# Reviewing a nanobody against an archaeal nuclease domain

The site posed a problem of mixed chemistry: a binder had to cover oily and aromatic side chains without stranding the charged ones, mostly basic, that lay among them. The target was the Phage-Barnase-EndoU-ColicinE5/D-RelE like nuclease 2 domain-containing protein of a Candidatus Bathyarchaeota archaeon. Every structure and binding effect here was computed, not measured.

Target sequence: MEGCDEFTVSDNVVKHVFKRHRDWVNMIGLRSVEDVKTFMMDVLKRPDEVYRDNFNGNIRYFLRRISDDYWLCVITVGSEARTAYLINQKKYSRYRVARWL

Starting nanobody: QVQLQESGGGLVQAGGSLRLSCVASGRMSPNSTMVWFRQAPGKERKFVAAIEGNKYKYAESVKGRFTISRDNAKNTVHLQMNSLKPEDTAVYYCHSENISGPDDYWGKGTQVTVSS

Backbone model:
Amino acid sequence: MEGCDEFTVSDNVVKHVFKRHRDWVNMIGLRSVEDVKTFMMDVLKRPDEVYRDNFNGNIRYFLRRISDDYWLCVITVGSEARTAYLINQKKYSRYRVARWL
Amino acid sequence: QVQLQESGGGLVQAGGSLRLSCVASGRMSPNSTMVWFRQAPGKERKFVAAIEGNKYKYAESVKGRFTISRDNAKNTVHLQMNSLKPEDTAVYYCHSENISGPDDYWGKGTQVTVSS
């Protein structure tokens, strides 16, 4: 039986996301660093789609569909989350051909 | 913020070669992915080649004919295009993005025309 990957979402990364990528944090209505961490962990545990980076096999992209127009993308290196940000449908399509395996 | 400027396009006969350059104004991180797209009249932009660090990817239609390379000292990416065919005719766009954020940048494009 397939087990879950174990991921780390550090407080430093969550603070970075909370401060630097506030557009999706505000859009979803998350109000605290802990809310952001919980949501990022949820995406990592239950992604809609997962892709590996074409250039570095240690990098993965975990996607959650937020709306018709937007995806939340949580990026990991190994088992460690490094950032999360919103991408629109046009950027999603471009990543599919240029960036993801 | 990055601004991109392409050069090296032009008119060339089939079988010929061209070398495109894309110069970035501002700092081009080694972690940035630099991508060439092309757009033929009436069609959508299509992926041609990408480079990140010293790794690369090519569209199937250009493998063996095109070579992407990067000169970090000059903030420049090149696309060497050999054995050109009329179907390579397009505006070629330089594109930059980084995994750390959703921001991306496009140049204004350079025309490549391959005559028979």
């Amino acid at each position: 039986m397939e087990g879950c990957d174990e991921f780390t979402v550090s407080d430093n990364v969550v603070k970075h996301v909370f401060k630097r990528h506030r557009d999706w944090v505000n859009m979803i209505g998350l109000r605290s660093v802990e809310d952001v961490k919980t949501f990022m962990m949820d995406v990592l545990k239950r992604p809609d789609e997962v892709y590996r980076d074409n250039f570095n096999g240690n990098i993965r992209y975990f996607l959650r569909r937020i709306s018709d127009d937007y995806w939340l993308c949580v990026i990991t290196v190994g088992s460690e989350a490094r950032t999360a940000y919103l991408i629109n449908q046009k950027k999603y399509s471009r990543y599919r051909v240029a960036r993801w395996l | 913020q990055v601004q991109l400027q392409e050069s090296g396009g032009g008119l060339v006969q089939a079988g010929g070669s061209l070398r495109l350059s894309c110069v970035a104004s501002g700092r081009m991180s080694p972690n940035s992915t630099m991508v060439w797209f092309r757009q033929a009249p009436g069609k959508e932009r299509k992926f041609v080649a990408a480079i990140e660090g010293n790794k690369y990817k090519y569209a199937e239609s250009v493998k063996g004919r095109f070579t992407i390379s990067r000169d970090n000292a000059k903030n420049t990416v090149h696309l060497q295009m050999n054995s050109l065919k009329p179907e390579d005719t397009a505006v070629y766009y330089c594109h930059s993005e980084n995994i750390s954020g959703p921001d991306d940048y496009w140049g204004k494009g350079t025309q490549v025309t391959v005559s028979s």

Numbering runs sequentially along each chain, not by an antibody scheme. All mutations were in the binder, and each candidate was built on and compared with the incumbent, the best design so far.

## 1. K57G

Binder K57, in CDR2, lay against target N54 and F55 and hydrogen-bonded to the backbone of target V97. Glycine was expected to hurt binding badly. No reliable pose emerged, perhaps because removing the side chain broke a bridge between the target's loop and helix.

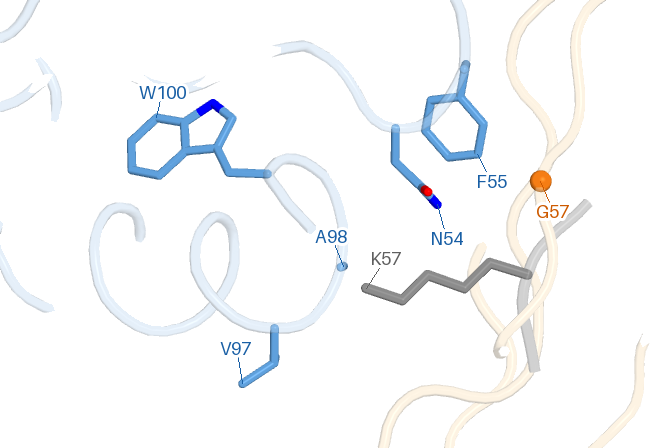
K57G near target N54, F55 and V97, with the old side chain gray, the new one orange and target residues blue. Only one of the repeated predictions is pictured each time, with dashes for its possible hydrogen bonds; a bond that most other predictions lack is treated as absent in the text.

## 2. V35D+I51K+Y56S

Binder V35 grazed target A98, while I51 and Y56 grazed target F55. Together the mutations were expected to hurt, and the pose became uncertain. New charges at normally sheltered positions may have disturbed the nanobody, but no mutation was isolated.

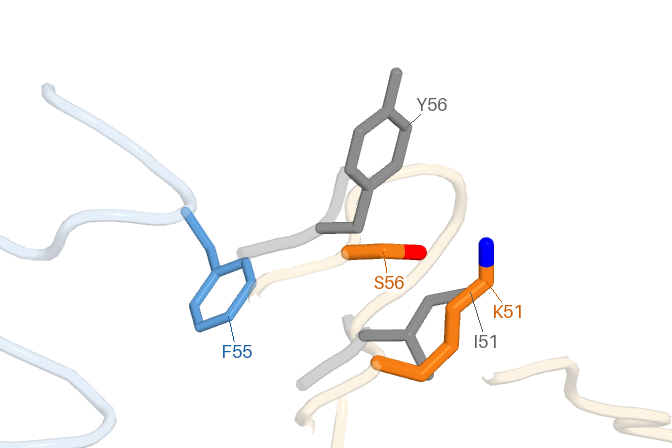
Y56S and I51K near target F55.

## 3. S100I

In CDR3, binder S100 brushed target H21, T83 and Y85. The swap to isoleucine was expected to hurt. The complex could not be modelled with confidence, leaving the reason unclear.

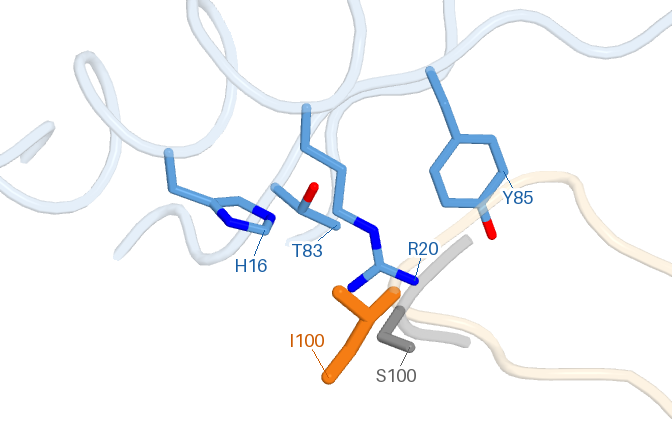
S100I near target H16, R20, T83 and Y85.

## 4. K57N

Asparagine replaced the binder lysine spanning target N54, F55 and V97. It was expected to hurt, and gave no dependable pose. Although able to donate hydrogen bonds, asparagine probably lacked lysine's reach.

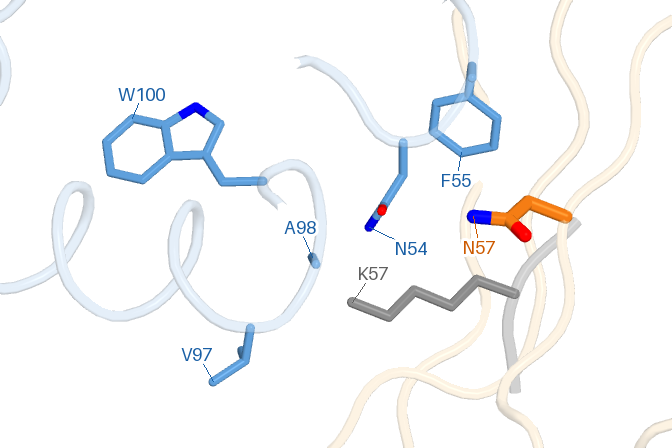
K57N near target N54, F55 and V97.

## 5. A50D

Binder A50 rested against the ring of target F55. Aspartate there was expected to hurt. The binder's placement became doubtful, plausibly because a carboxylate pressed against phenylalanine loses water without gaining a partner.

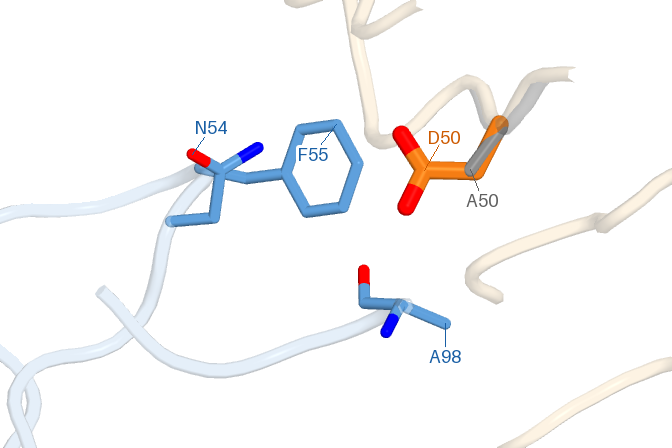
A50D, laid onto the earlier pose, near target N54, F55 and A98.

## 6. I51V+I99L+D104S

Binder I51 skimmed target F55. I99 contacted target I59 and R99 and made a backbone hydrogen bond to Y85, while D104 formed salt bridges with target K91 and R94. The combination was expected to hurt and left the pose unresolved. Removing the acid was a plausible cause, though an untested one.

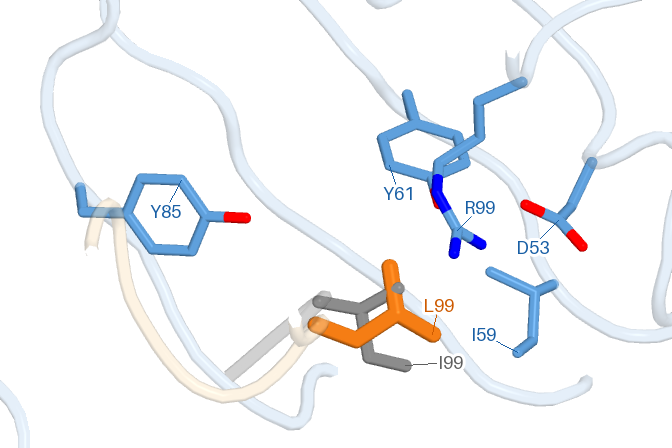
I99L near target I59, Y85 and R99.

## 7. K57S

Serine put a small hydroxyl side chain where binder K57 had met target N54, F55 and V97. This was expected to hurt. With no trustworthy pose to inspect, insufficient length was again the simplest inference.

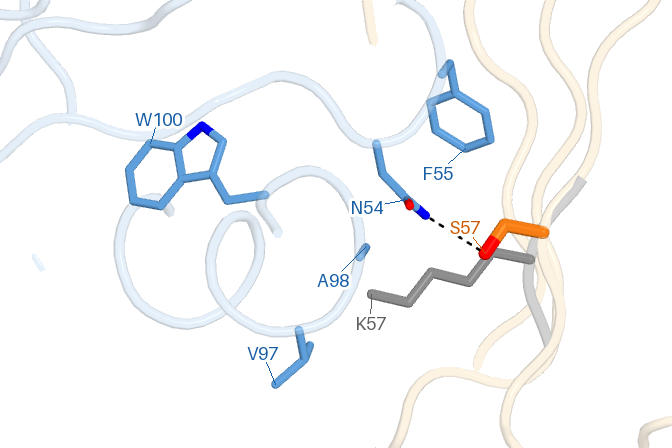
K57S near target N54, F55 and V97.

## 8. K55V+K57H+P102Q

Binder K55 lay on target F55 and hydrogen-bonded to its backbone, with K57 alongside. Binder P102 sat on target Y85 and made a backbone hydrogen bond to K91. The set was expected to hurt severely. No credible pose remained, possibly because both CDR2 and CDR3 were disturbed.

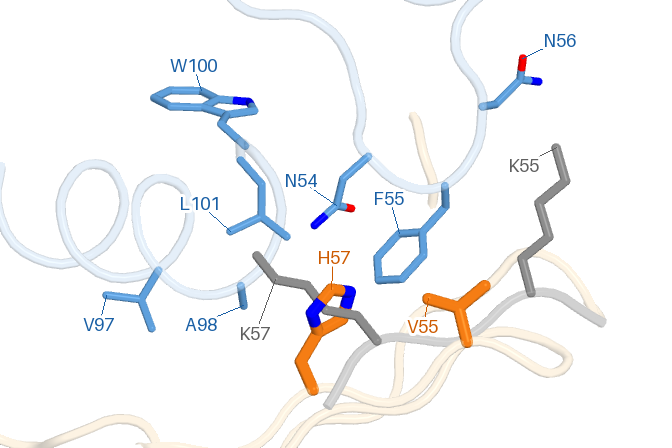
K57H and K55V near target N54, F55 and V97.

## 9. I51D+K55G+D103K

Binder I51 touched target F55 lightly, K55 held it more closely, and D103 just reached target K91. These mutations were expected to hurt greatly, and the pose was uncertain. A buried acid, lost packing or repulsion between lysines could each have contributed.

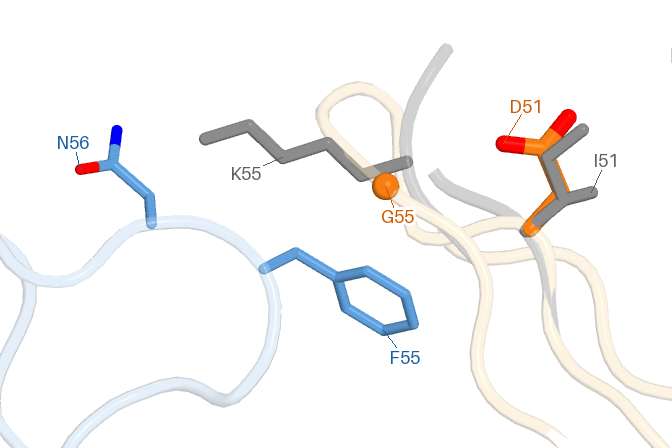
K55G and I51D, laid onto the earlier pose, near target F55 and N56.

## 10. K55P

Proline replaced the binder lysine that packed against and hydrogen-bonded to target F55. It was expected to hurt badly, with no convincing pose. Proline cannot donate that bond and may also have distorted the CDR2 turn.

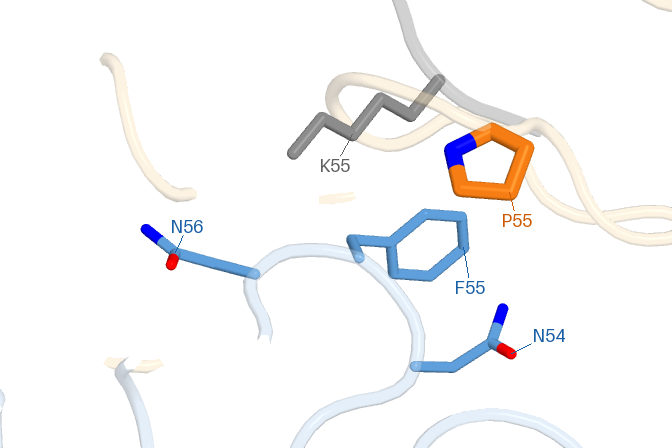
K55P, laid onto the earlier pose, near target N54, F55 and N56.

## 11. Y56I

Binder Y56 made only glancing contact with target F55. Isoleucine was expected to hurt. The pose was unreliable, and so marginal a contact did not explain the loss.

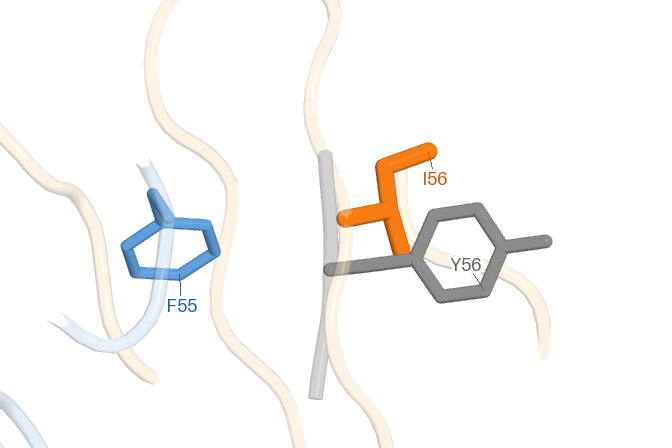
Y56I near target F55.

## 12. S100W

Tryptophan replaced the binder serine at the fringe of target H21, T83 and Y85. It was expected to help greatly, and this candidate became the incumbent.

The indole settled against target I59, I75, V77, R82 and T83, and binder E97 gained a salt bridge with target R99. Covering this largely hydrophobic strand surface probably outweighed the losses: K55's hydrogen bond, K57's packing against target F55 and P102's against target Y85. Isoleucine at position 100 had presumably been too short.

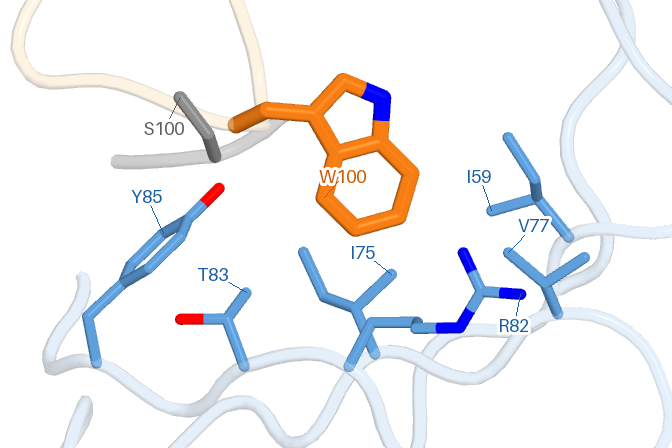
S100W near target I59, I75, V77, R82 and T83.

## 13. H95Q+I99W+W100I

Binder H95 lay against target R94, I99 against target I59 and R99, and W100 on the strand patch. The rearrangement was expected to hurt. W99 took over much of the patch and kept the backbone bond to target Y85, but Q95 and I100 made only faint contacts, and E97 left target Y95. Moving the indole apparently did not offset those losses, even with added CDR2 contacts.

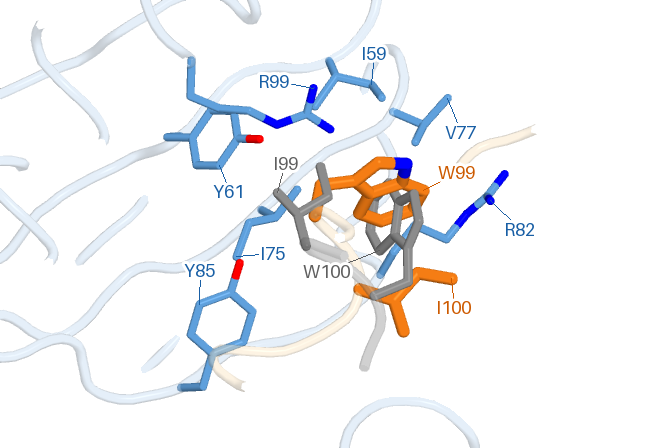
I99W and W100I near target I59, I75, V77 and R82.

## 14. Y56L+I99L+D104F

Binder Y56 grazed target F55, I99 met target I59, Y85 and R99, and D104 paired with target R94. The trio was expected to hurt severely and yielded no reliable pose. As in candidate 6, I99L accompanied the loss of the acid, so their effects could not be separated.

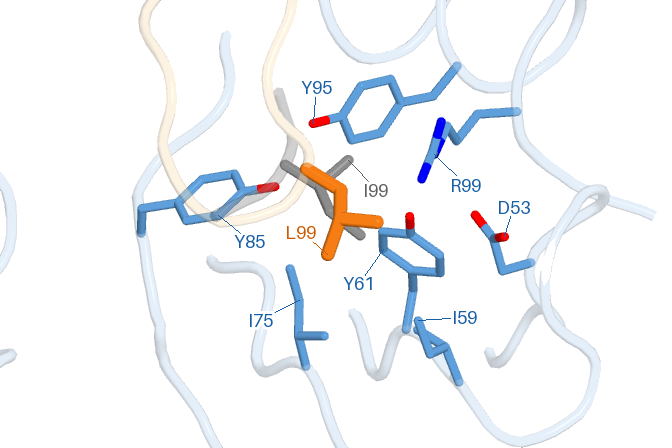
I99L near target I59, Y85 and R99.

## 15. K55R+K57L+E97Y

In the incumbent, K55 lay on target F55, K57 hydrogen-bonded to the backbone of target V97 and L101, and E97 contacted target Y95 and paired with R99. The mutations were expected to hurt.

R55 added a hydrogen bond to the backbone of target F55. L57 packed against target N54 and F55 but lost the hydrogen bonds, and Y97 traded the salt bridge for packing and a neutral hydrogen bond. The lost polar interactions may have mattered more than the gains.

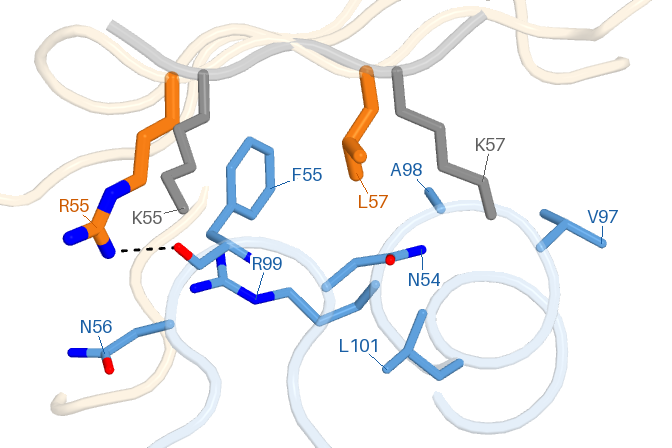
K57L and K55R near target N54, F55, V97 and L101.

## 16. Y56T

Threonine replaced binder Y56, still at the edge of target F55. It was expected to make little difference, and the incumbent stayed. T56 only brushed target N54 and F55, suggesting that the ring was dispensable here. Isoleucine had been tried before S100W, so the two were not directly comparable.

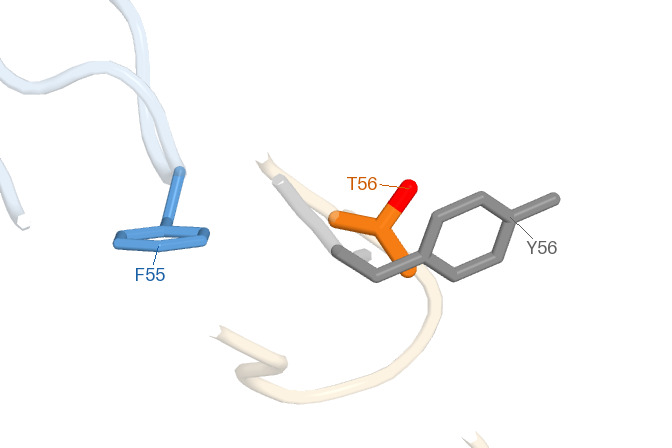
Y56T near target F55.

## 17. T33L

Binder T33, in CDR1, touched target F55 and hydrogen-bonded to target R99. Leucine was expected to hurt. It contacted both residues but lost the bond, and may have crowded the arginine without offering a polar partner.

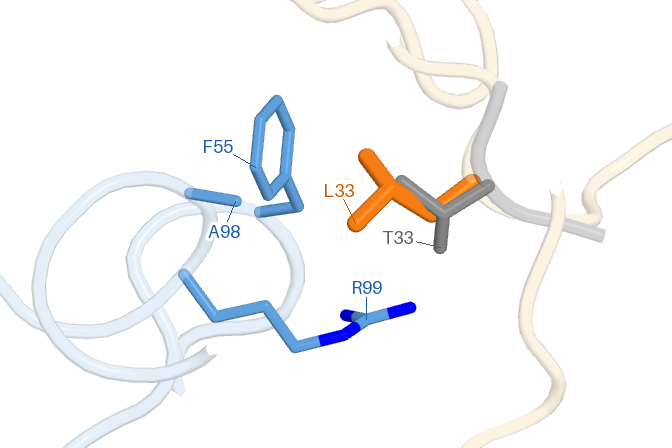
T33L near target F55, A98 and R99.

## 18. V35I+E52R+Y56H

Binder V35 and Y56 grazed target A98 and F55, respectively. E52 lay on target F55 and paired with R99, but sat near the like-charged D53. The combination was expected to help, and it became the incumbent, retaining S100W.

R52 reversed the arrangement, pairing with target D53 while sitting near R99. I35 and H56 remained peripheral. Binder E97 gained a salt bridge with target R94, N98 gained a backbone bond to target R99, and P102 returned to target Y85. T33 lost its hydrogen bond, and E97 and I99 lost packing against target Y95 and I59. Better charge pairing was a plausible explanation, but no single mutation could be credited.

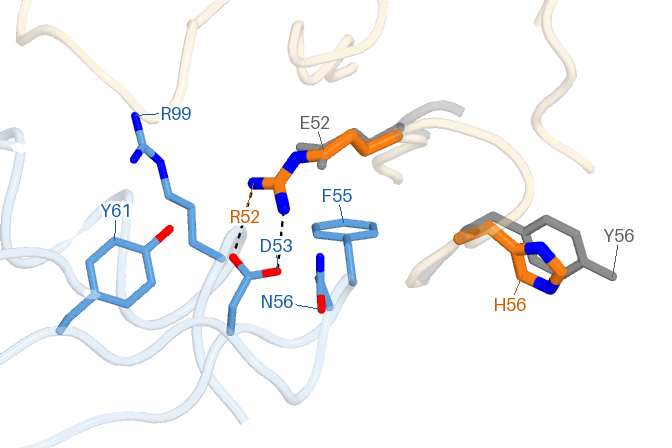
E52R and Y56H near target D53, F55 and R99.

## 19. G101T

Binder G101 skimmed target H21, Y85, Y95 and R99. Threonine was expected to leave binding about the same and was not kept. It only brushed target Y85, Y95 and R99, apparently adding nothing substantial.

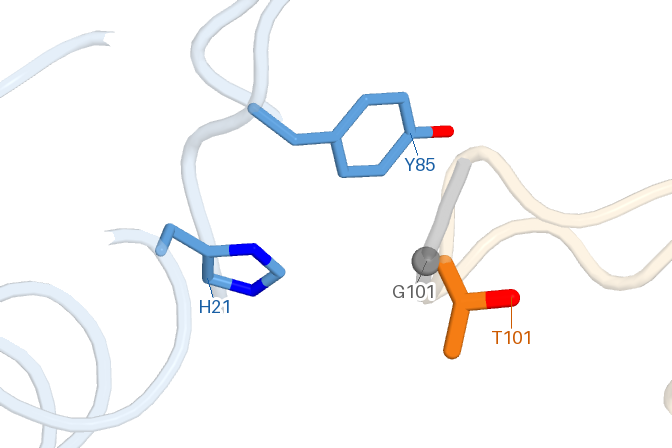
G101T near target H21 and Y85.

## What the predictions favored

The best design was candidate 18, carrying V35I+E52R+Y56H+S100W. It was expected to bind far better than the start, although its modelled interface was only moderately confident.

Final nanobody: QVQLQESGGGLVQAGGSLRLSCVASGRMSPNSTMIWFRQAPGKERKFVAAIRGNKHKYAESVKGRFTISRDNAKNTVHLQMNSLKPEDTAVYYCHSENIWGPDDYWGKGTQVTVSS

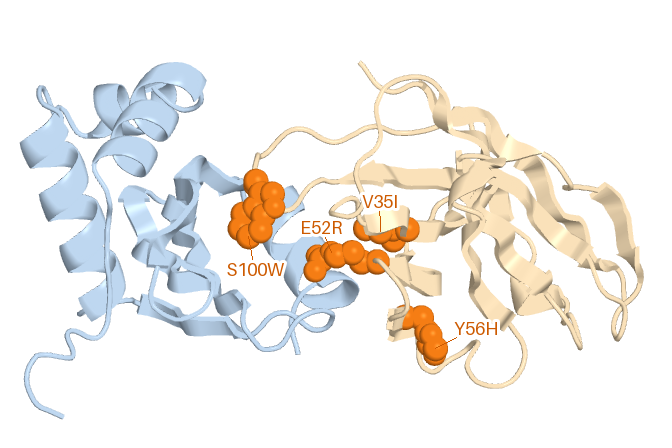
The final complex, with the target pale blue, the binder pale orange and side chains that differ from the start as orange spheres.

The predictions most clearly favored a large aromatic, tryptophan, at binder position 100, covering target I59, I75, V77 and R82. Beside it, binder I99 and P102 supplied packing and backbone bonds to target Y85 and K91.

Around target F55, they favored a small, polar T33, an uncharged A50 and lysines at 55 and 57, the latter reaching the target backbone at V97. Binder R52 paired with target D53, though it was supported only as part of a combination. Along the basic helix, binder E97 and D104 supplied acids for target R94 and R99, while H95 and framework F37 met R94 and F47 covered V97 and A98.

The changes to avoid were short side chains at 57, proline at 55, aspartate at 50, leucine at 33 and isoleucine at 100. Removing the acids at 97 or 104 also looked risky, but was tried only alongside other mutations.